Nanobody swaps against a Variovorax carboxypeptidase regulatory-like domain

The target was a carboxypeptidase regulatory-like domain-containing protein from Variovorax: MSDKFDARAPWDASFAARLPGKLLLVGLTYLDADGKLIDKQQIFGRIMSATPRDGISLRLEGRRTGERYSLPPDTRAFRKVRPGQYRLHATGEVVVDPDYTVTFTIQKQARRPPATIH

The starting nanobody, numbered sequentially like the target: EVQLVESGGGLVRAGGSLRLSCAASLRTDGSYIDATGWFRQDPGKEREFVAAIRGSGGDKSYPDSVKGRFTISKDNARNAVYLQMNNLKPEDTAVYYCAVLVWYFASGKIRYYWGQGTQVTVSS

Here is the predicted structure of the unmutated complex.
């Protein structure tokens, strides 16, 4: 439709075509409505597909092995990482030689506040 | 669900400036603003794309009609987006709408949300 964001930031199709099979380390930072940190999570897995319509599909590994997870179609968030062992702070899991890392900042729904007390 | 509130519209003489604000209130767990944009519309006409900014402050895009005069920016901590409009012309007169694309991690889906609009009037 003519009122949609057809001018989305350019999808890097050649980069995206190289993503399937790659090992991705994902950082998720959760903020409340005021922008304060609520939580940080790390997940990792193999990229199964990467399209502008459906985003980046992962099959998770480690403690969440076999689980599917979808990421936004934002190829510019990806950063190449040096080979090595990366220990996940919250779980103690070790990710060996991830190909890329990506971080998303996520708005977590704030609960409706109670009535104002003076 | 997402609520958008535009502000900063008004009456200005040609050559003047205005700054529009769009504040987003995200109420659903696991949401991520994938893109924010501004559109404008005169009565009886189709909406016209004005500006967009993607993700965590990434790429900006503008049509030629406003390039060099309008600047979009965002404050990620407050989920707020701004449109600085300089060197305004009478043909910039319109209702300006903020829109967001929101990615929902639980479903892997994108949803579009629109504000109610704010009037900008540029007199000669």
């Amino acid at each position: 439709m003519s009122d949609k964001f057809d001018a989305r930031a350019p999808w890097d199709a050649s980069f995206a075509a190289r993503l399937p099979g790659k090992l991705l380390l994902v950082g998720l930072t959760y903020l409340d409505a005021d922008g304060k940190l609520i939580d940080k999570q790390q997940i990792f897995g193999r990229i199964m597909s990467a399209t502008p319509r459906d985003g980046i599909s992962l099959r998770l590994e480690g403690r969440r092995t076999g689980e599917r997870y979808s990421l936004p179609p934002d190829t510019r968030a990806f950063r190449k990482v040096r080979p090595g062992q990366y220990r996940l702070h919250a779980t103690g899991e070790v990710v060996v030689d991830p190909d890329y890392t990506v971080t998303f900042t996520i708005q977590k729904q704030a609960r409706r506040p109670p009535a104002t007390i003076h | 669900e997402v609520q958008l509130v535009e502000s900063g519209g008004g009456l200005v003489r040609a050559g003047g400036s205005l700054r529009l604000s769009c504040a987003a209130s995200l109420r659903t767990d696991g949401s991520y603003i994938d893109a924010t944009g501004w559109f404008r519309q005169d009565p009886g006409k189709e909406r016209e794309f004005v500006a967009a900014i993607r993700g965590s402050g990434g790429d900006k895009s503008y049509p030629d009609s406003v390039k060099g005069r309008f600047t979009i920016s965002k404050d990620n901590a407050r989920n707020a987006v701004y449109l600085q409009m300089n060197n305004l012309k009478p043909e910039d007169t319109a209702v300006y709408y903020c829109a967001v694309l929101v990615w929902y991690f639980a479903s892997g889906k994108i949803r579009y949300y629109w504000g109610q609009g704010t009037q900008v009037t540029v007199s000669s």

All structures and binding effects here came from computation, and none was measured.

The first mutant combined G30W, A35K and D59Y, and was predicted to be harmful relative to the starting design, the initial reference. In CDR1, Gly30 had grazed the target's Ile106 and Gln107, and Ala35 had rested against target Phe5. Asp59 in CDR2 had formed a salt bridge with target Arg76. The swaps added bulk and removed that charge pair, but the mutant could not be placed reliably, leaving the cause open.

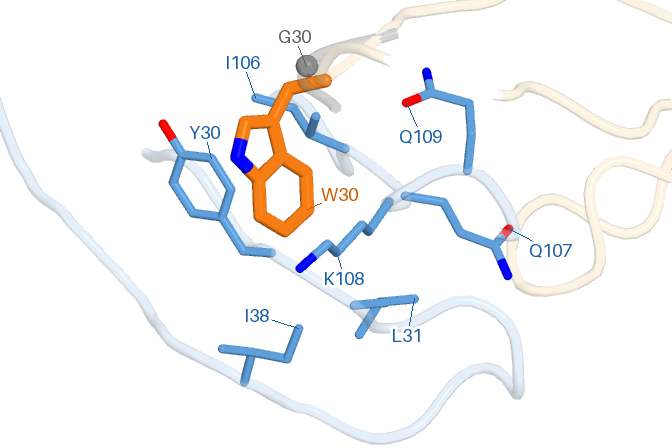
G30W beside target Tyr30, Ile106 and Gln107, with the old side chain gray, the new one orange and target residues blue. Each close-up shows one of several predicted models, with close polar atoms joined by dashes; only those that persist from model to model count as bonds in the text.

R54S with S61I, both in CDR2, was expected to hurt. Arg54 had lain against the target's Arg8 and Ala9, despite the nearby like charge, and hydrogen-bonded to the backbone of target Pro73. Ser61 had only brushed target Ala7. With no dependable model of the complex, the effects of shortening one side chain and making the other hydrophobic could not be separated.

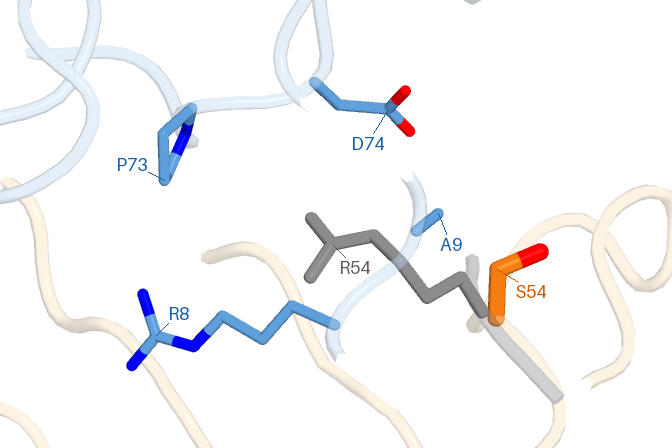
R54S laid onto the earlier pose, near target Arg8, Ala9, Pro73 and Asp74.

The swaps L26I, A35N and I110V were predicted to be harmful together. Leu26 in CDR1 had leaned on the target's Gln107, while Ile110 in CDR3 had scarcely reached target Arg8. Asparagine at 35 may have been too polar a neighbor for target Phe5, but no trustworthy pose emerged to support that idea.

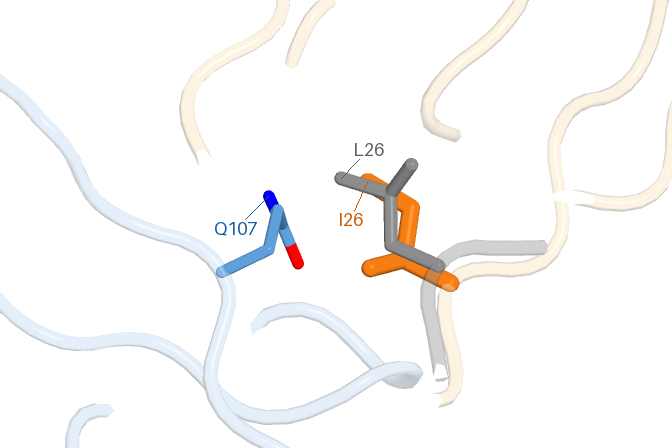
L26I next to target Gln107.

A mutant carrying Y32R, R54N and G108S was expected to hurt binding. Tyr32 in CDR1 had used its ring against the target's Pro72 and Phe104 while hydrogen-bonding to target Asp74, a combination that flexible, charged arginine would struggle to copy. However, Arg54 was also gone, as was Gly108, which had skimmed target Ser70. The placement was uncertain and no single swap could be blamed.

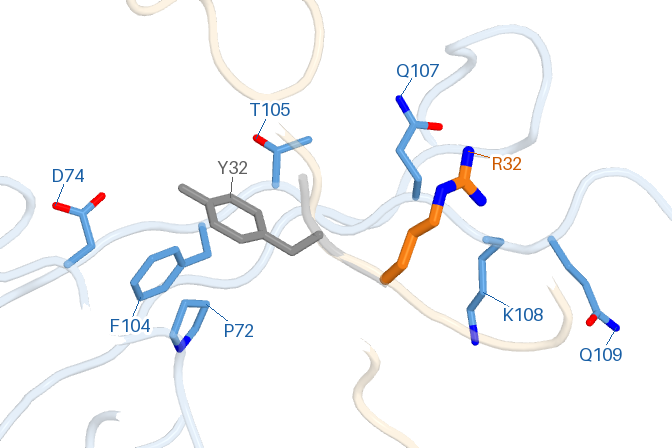
Y32R with target Pro72, Asp74 and Phe104.

L101V and W103M, both in CDR3, were predicted to be very harmful. Leu101 had touched the target's Phe5, and Trp103 had covered the target stretch from Ser70 to Pro73. No convincing complex remained. Both replacements were smaller, and methionine, although hydrophobic, lacks the flat face that suits proline rings.

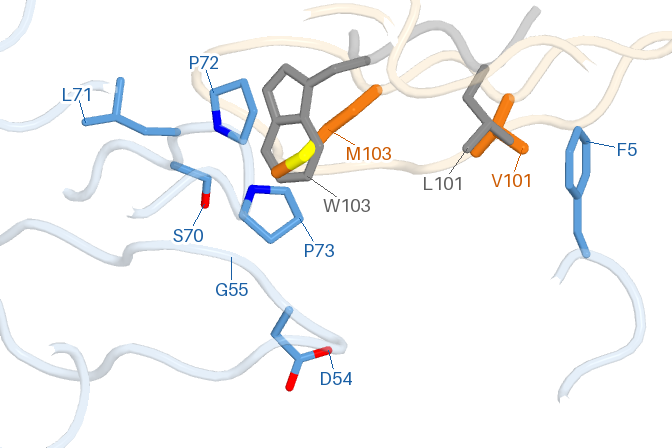
W103M and L101V with target Phe5 and Ser70 to Pro73.

Pairing L26T with W103V was expected to hurt badly. Threonine offered less nonpolar surface than Leu26 to the target's Gln107, and valine was far too short to span the patch under Trp103. The binding mode was again unresolved. Two severe losses now shared the removal of Trp103, which suggested that it was an anchor.

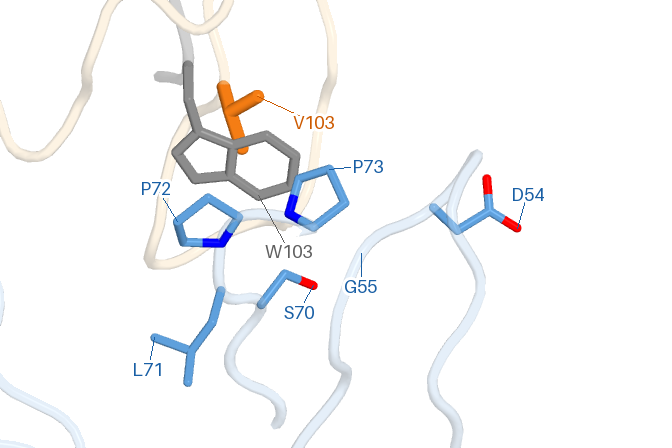
W103V by target Ser70, Leu71, Pro72 and Pro73.

The prediction for T28Y, R54H and W103H was that they would be harmful. Thr28 in CDR1 had made only glancing contact with the target's Gln107 and Gln109, and Arg54's contacts were at stake again. Histidine kept a ring at 103, though a smaller, more polar one. No reliable pose resulted, consistent with a need for a large aromatic there, although the companion swaps clouded the comparison.

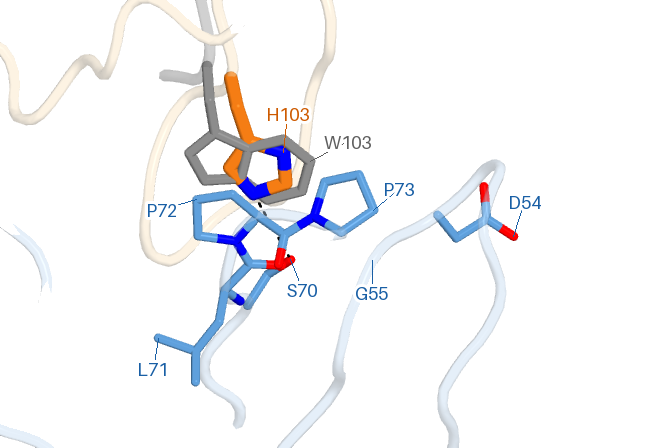
W103H by target Ser70, Leu71, Pro72 and Pro73.

The CDR1 pair G30D and S31T was predicted to be helpful. Where glycine had offered little, Asp30 packed against the target's Tyr30 and Ile106, hydrogen-bonded to that tyrosine and formed a salt bridge with target Lys108. Thr31 lost the hydrogen bonds Ser31 had made to the backbone of target Gln107, while the nanobody's Asp34 gained a salt bridge with target Arg8. The new polar pairings probably outweighed the loss. Both swaps were kept in the new reference.

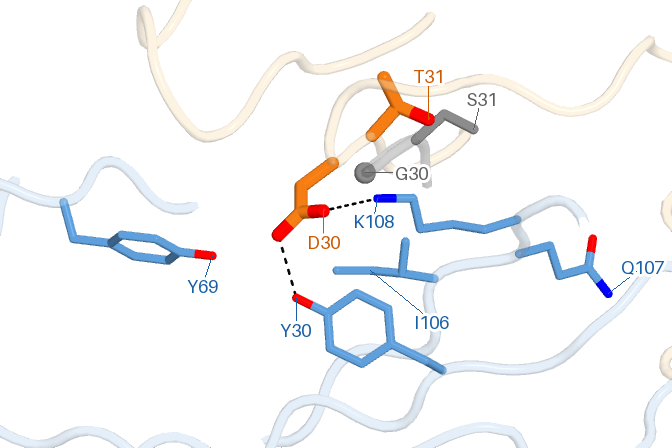
G30D and S31T near target Tyr30, Ile106, Gln107 and Lys108.

D30W with V100L was expected to hurt. Trp30 spread across the target's Tyr30, Ile38 and Ile106 to Lys108, but gave up the aspartate's hydrogen bond and salt bridge. The nanobody's Leu26 also left target Gln107. Leu100 in CDR3, like the valine before it, hardly met target Phe5. Extra packing apparently did not make up for the lost polar contacts.

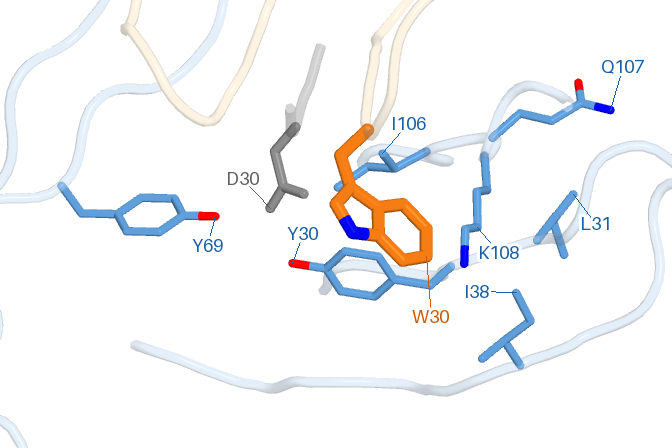
D30W among target Tyr30, Ile38, Ile106 and Lys108.

Together, L26F and D30A were predicted to be strongly harmful. Leu26 in this reference had contacted the target's Ala33 and Gln107 to Lys108 as well as Gln109, whereas Phe26 retained only Gln107. Ala30 lost the bonds to target Tyr30 and Lys108 with little packing in return. Both swaps thinned the CDR1 interface, so either could have contributed to the drop.

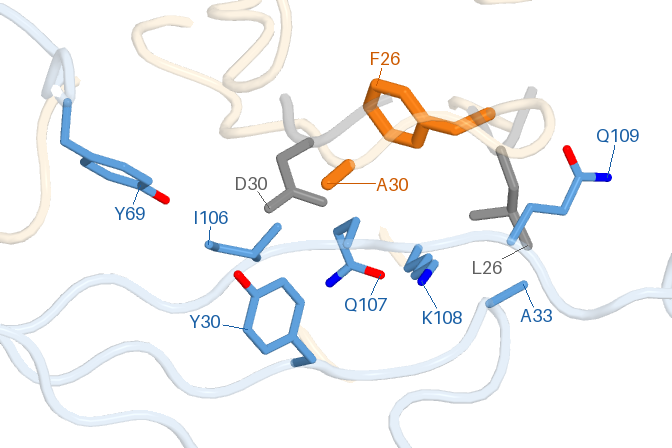
D30A and L26F with target Tyr30, Ala33, Gln107 and Lys108.

D34V, R54S and A99F were expected to help as a set. The pose shifted, and Val34 in CDR1 traded the salt bridge with the target's Arg8 for packing on target Pro73. Ser54 gave up arginine's contacts with target Ala7 to Ala9 and lightly touched Pro10 and Asp74, while Phe99 in CDR3 remained marginal. The nanobody's Tyr32 gained packing on target Asp74, and its Phe39 left target Phe5. Removing a positive charge near target Arg8 may have eased the shift, but R54S had also appeared in a losing mutant, so context seemed to matter. This mutant became the reference.

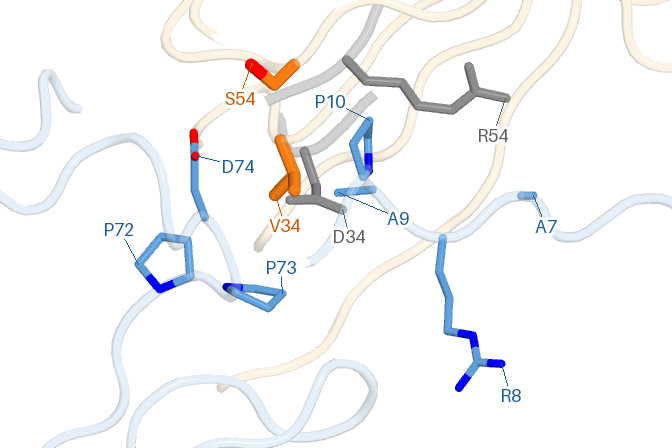
R54S and D34V near target Arg8, Pro10, Pro73 and Asp74.

The combination of V34W and G58S was predicted to be very harmful. The nanobody adopted a different pose, with Trp34 against the target's Tyr69 to Pro72 and Phe104, hydrogen-bonded to the backbone of target Ser70. Ser58 in CDR2 lost glycine's faint contact with target Arg76. The new tryptophan occupied surface previously used by the nanobody's Tyr32, Trp103 and Phe105, so it may have displaced a better arrangement.

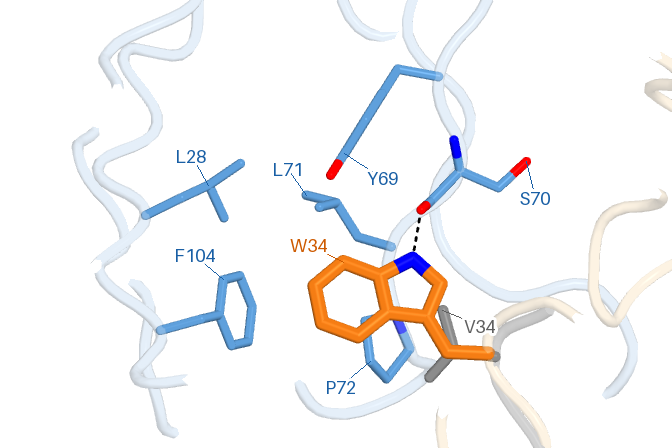
V34W with target Tyr69 to Pro72 and Phe104, the old binder laid onto the new pose.

In CDR2, G55N and D59W were expected to help. Asp59 had touched the target's Pro10 and formed a salt bridge with target Arg76. Trp59 sacrificed that bridge but lay against both residues and extended to target Arg8 and Ala9. Asn55, like glycine, only skimmed target Asp74. Some contacts were lost, including the hydrogen bond from the nanobody's Ser56 to that aspartate. An indole suits proline and arginine surfaces, making Trp59 the likelier source of the gain, though it was never tested alone. Both swaps entered the reference.

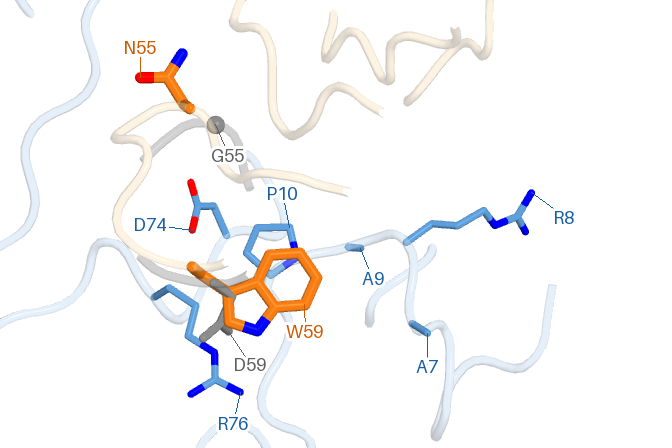
D59W and G55N with target Arg8, Ala9, Pro10, Asp74 and Arg76.

T28K, T31N and A52E were predicted to be harmful. Thr28 and Thr31 had by now formed backbone-to-backbone hydrogen bonds with the target's Gln109 and Gln107, respectively, and Ala52 in CDR2 had grazed target Arg8. The mutant bound in another pose, with none of the new residues in stable contact. Threonine favors an extended backbone, so replacing both may have loosened the pairing along the target's strand.

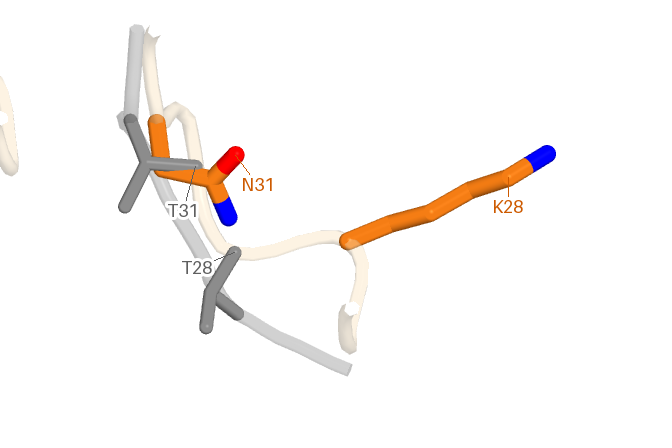
T28K and T31N with the old binder laid onto the new pose and no target residue close enough to draw.

A mutant with T28A, G108S and Y112K was predicted to be harmless, but no better. Ala28 lost the backbone bond to the target's Gln109, and Ser108 stayed at the fringe of target Ser70. In CDR3, Tyr112 had no longer made any lasting contact, whereas Lys112 formed a salt bridge with target Asp6. Gains and losses may have canceled, and the reference stood.

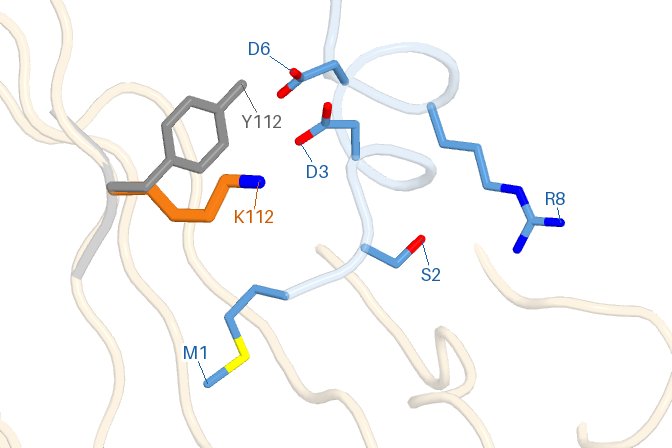
Y112K near target Asp3, Asp6 and Arg8.

The CDR3 swaps F99R and F105G were expected to hurt. Phe99 had been out of steady contact, but Arg99 brought a like charge close to the target's Arg53. Gly105 made a backbone hydrogen bond to target Tyr69, yet lost the ring's packing on target Tyr69, Pro72 and Ile106. The pose shifted, and CDR1 lost its hydrogen bonds to target Gln109. Repulsion and lost hydrophobic contact were both plausible causes.

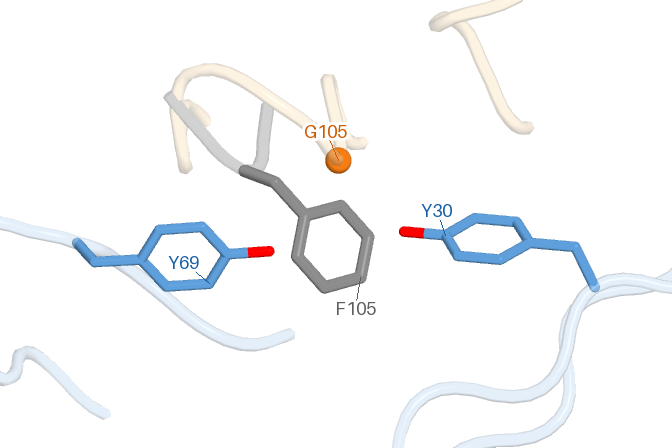
F105G with target Tyr30 and Tyr69, the old binder laid onto the new pose.

R27S with Y112A was expected to make little difference. Position 27 in CDR1 only brushed the target around Gln109, and neither residue at 112 held a contact. The nanobody's Asp29 lost its salt bridge with target Lys108 and its Thr28 lost the backbone bond to target Gln109, while its Asp30 and Val34 gained packing. Both replaced side chains appeared dispensable, and the reference was retained.

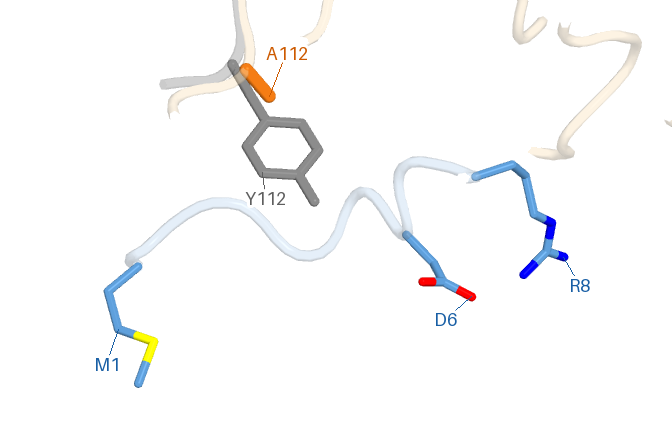
Y112A near target Met1, Asp6 and Arg8.

The best design carried G30D, S31T, D34V, R54S, G55N, D59W and A99F. It was predicted to bind far better than the start, with a confidently modelled interface: EVQLVESGGGLVRAGGSLRLSCAASLRTDDTYIVATGWFRQDPGKEREFVAAISNSGGWKSYPDSVKGRFTISKDNARNAVYLQMNNLKPEDTAVYYCFVLVWYFASGKIRYYWGQGTQVTVSS

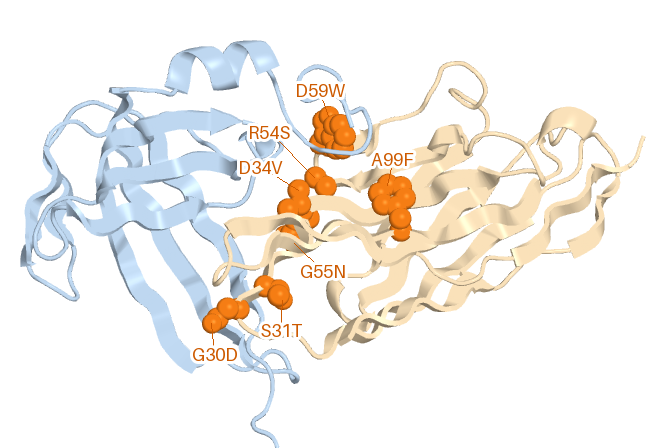
The whole final complex, with the target pale blue, the binder pale orange and side chains that differ from the start as orange spheres.

For this target, the predictions favored aromatic coverage around its Pro72 and Pro73. The nanobody supplied Trp103 over target Asp54, Gly55 and Ser70 to Pro73, Phe105 against target Tyr69, Pro72 and Ile106, and Tyr32 against target Pro72 and Phe104 with a hydrogen bond to Asp74. Every mutant that replaced one of these rings fared worse, although each carried other swaps.

They also favored CDR1 backbone pairing with the target's Gln107 and Gln109, through Thr28, Asp30 and Thr31, with aspartates at 29 and 30 facing target Lys108. Across the interface, they favored tryptophan at 59 against target Arg8 to Pro10 and Arg76, with compact Val34 and Ser54 beside target Pro10. The choices they argued against were shrinking the aromatic anchors, removing the acid at 30, putting great bulk at 34 and bringing a positive charge near target Arg53. Nanobody positions 27, 108 and 112 appeared tolerant in the best design, but the swaps tried there offered no predicted gain.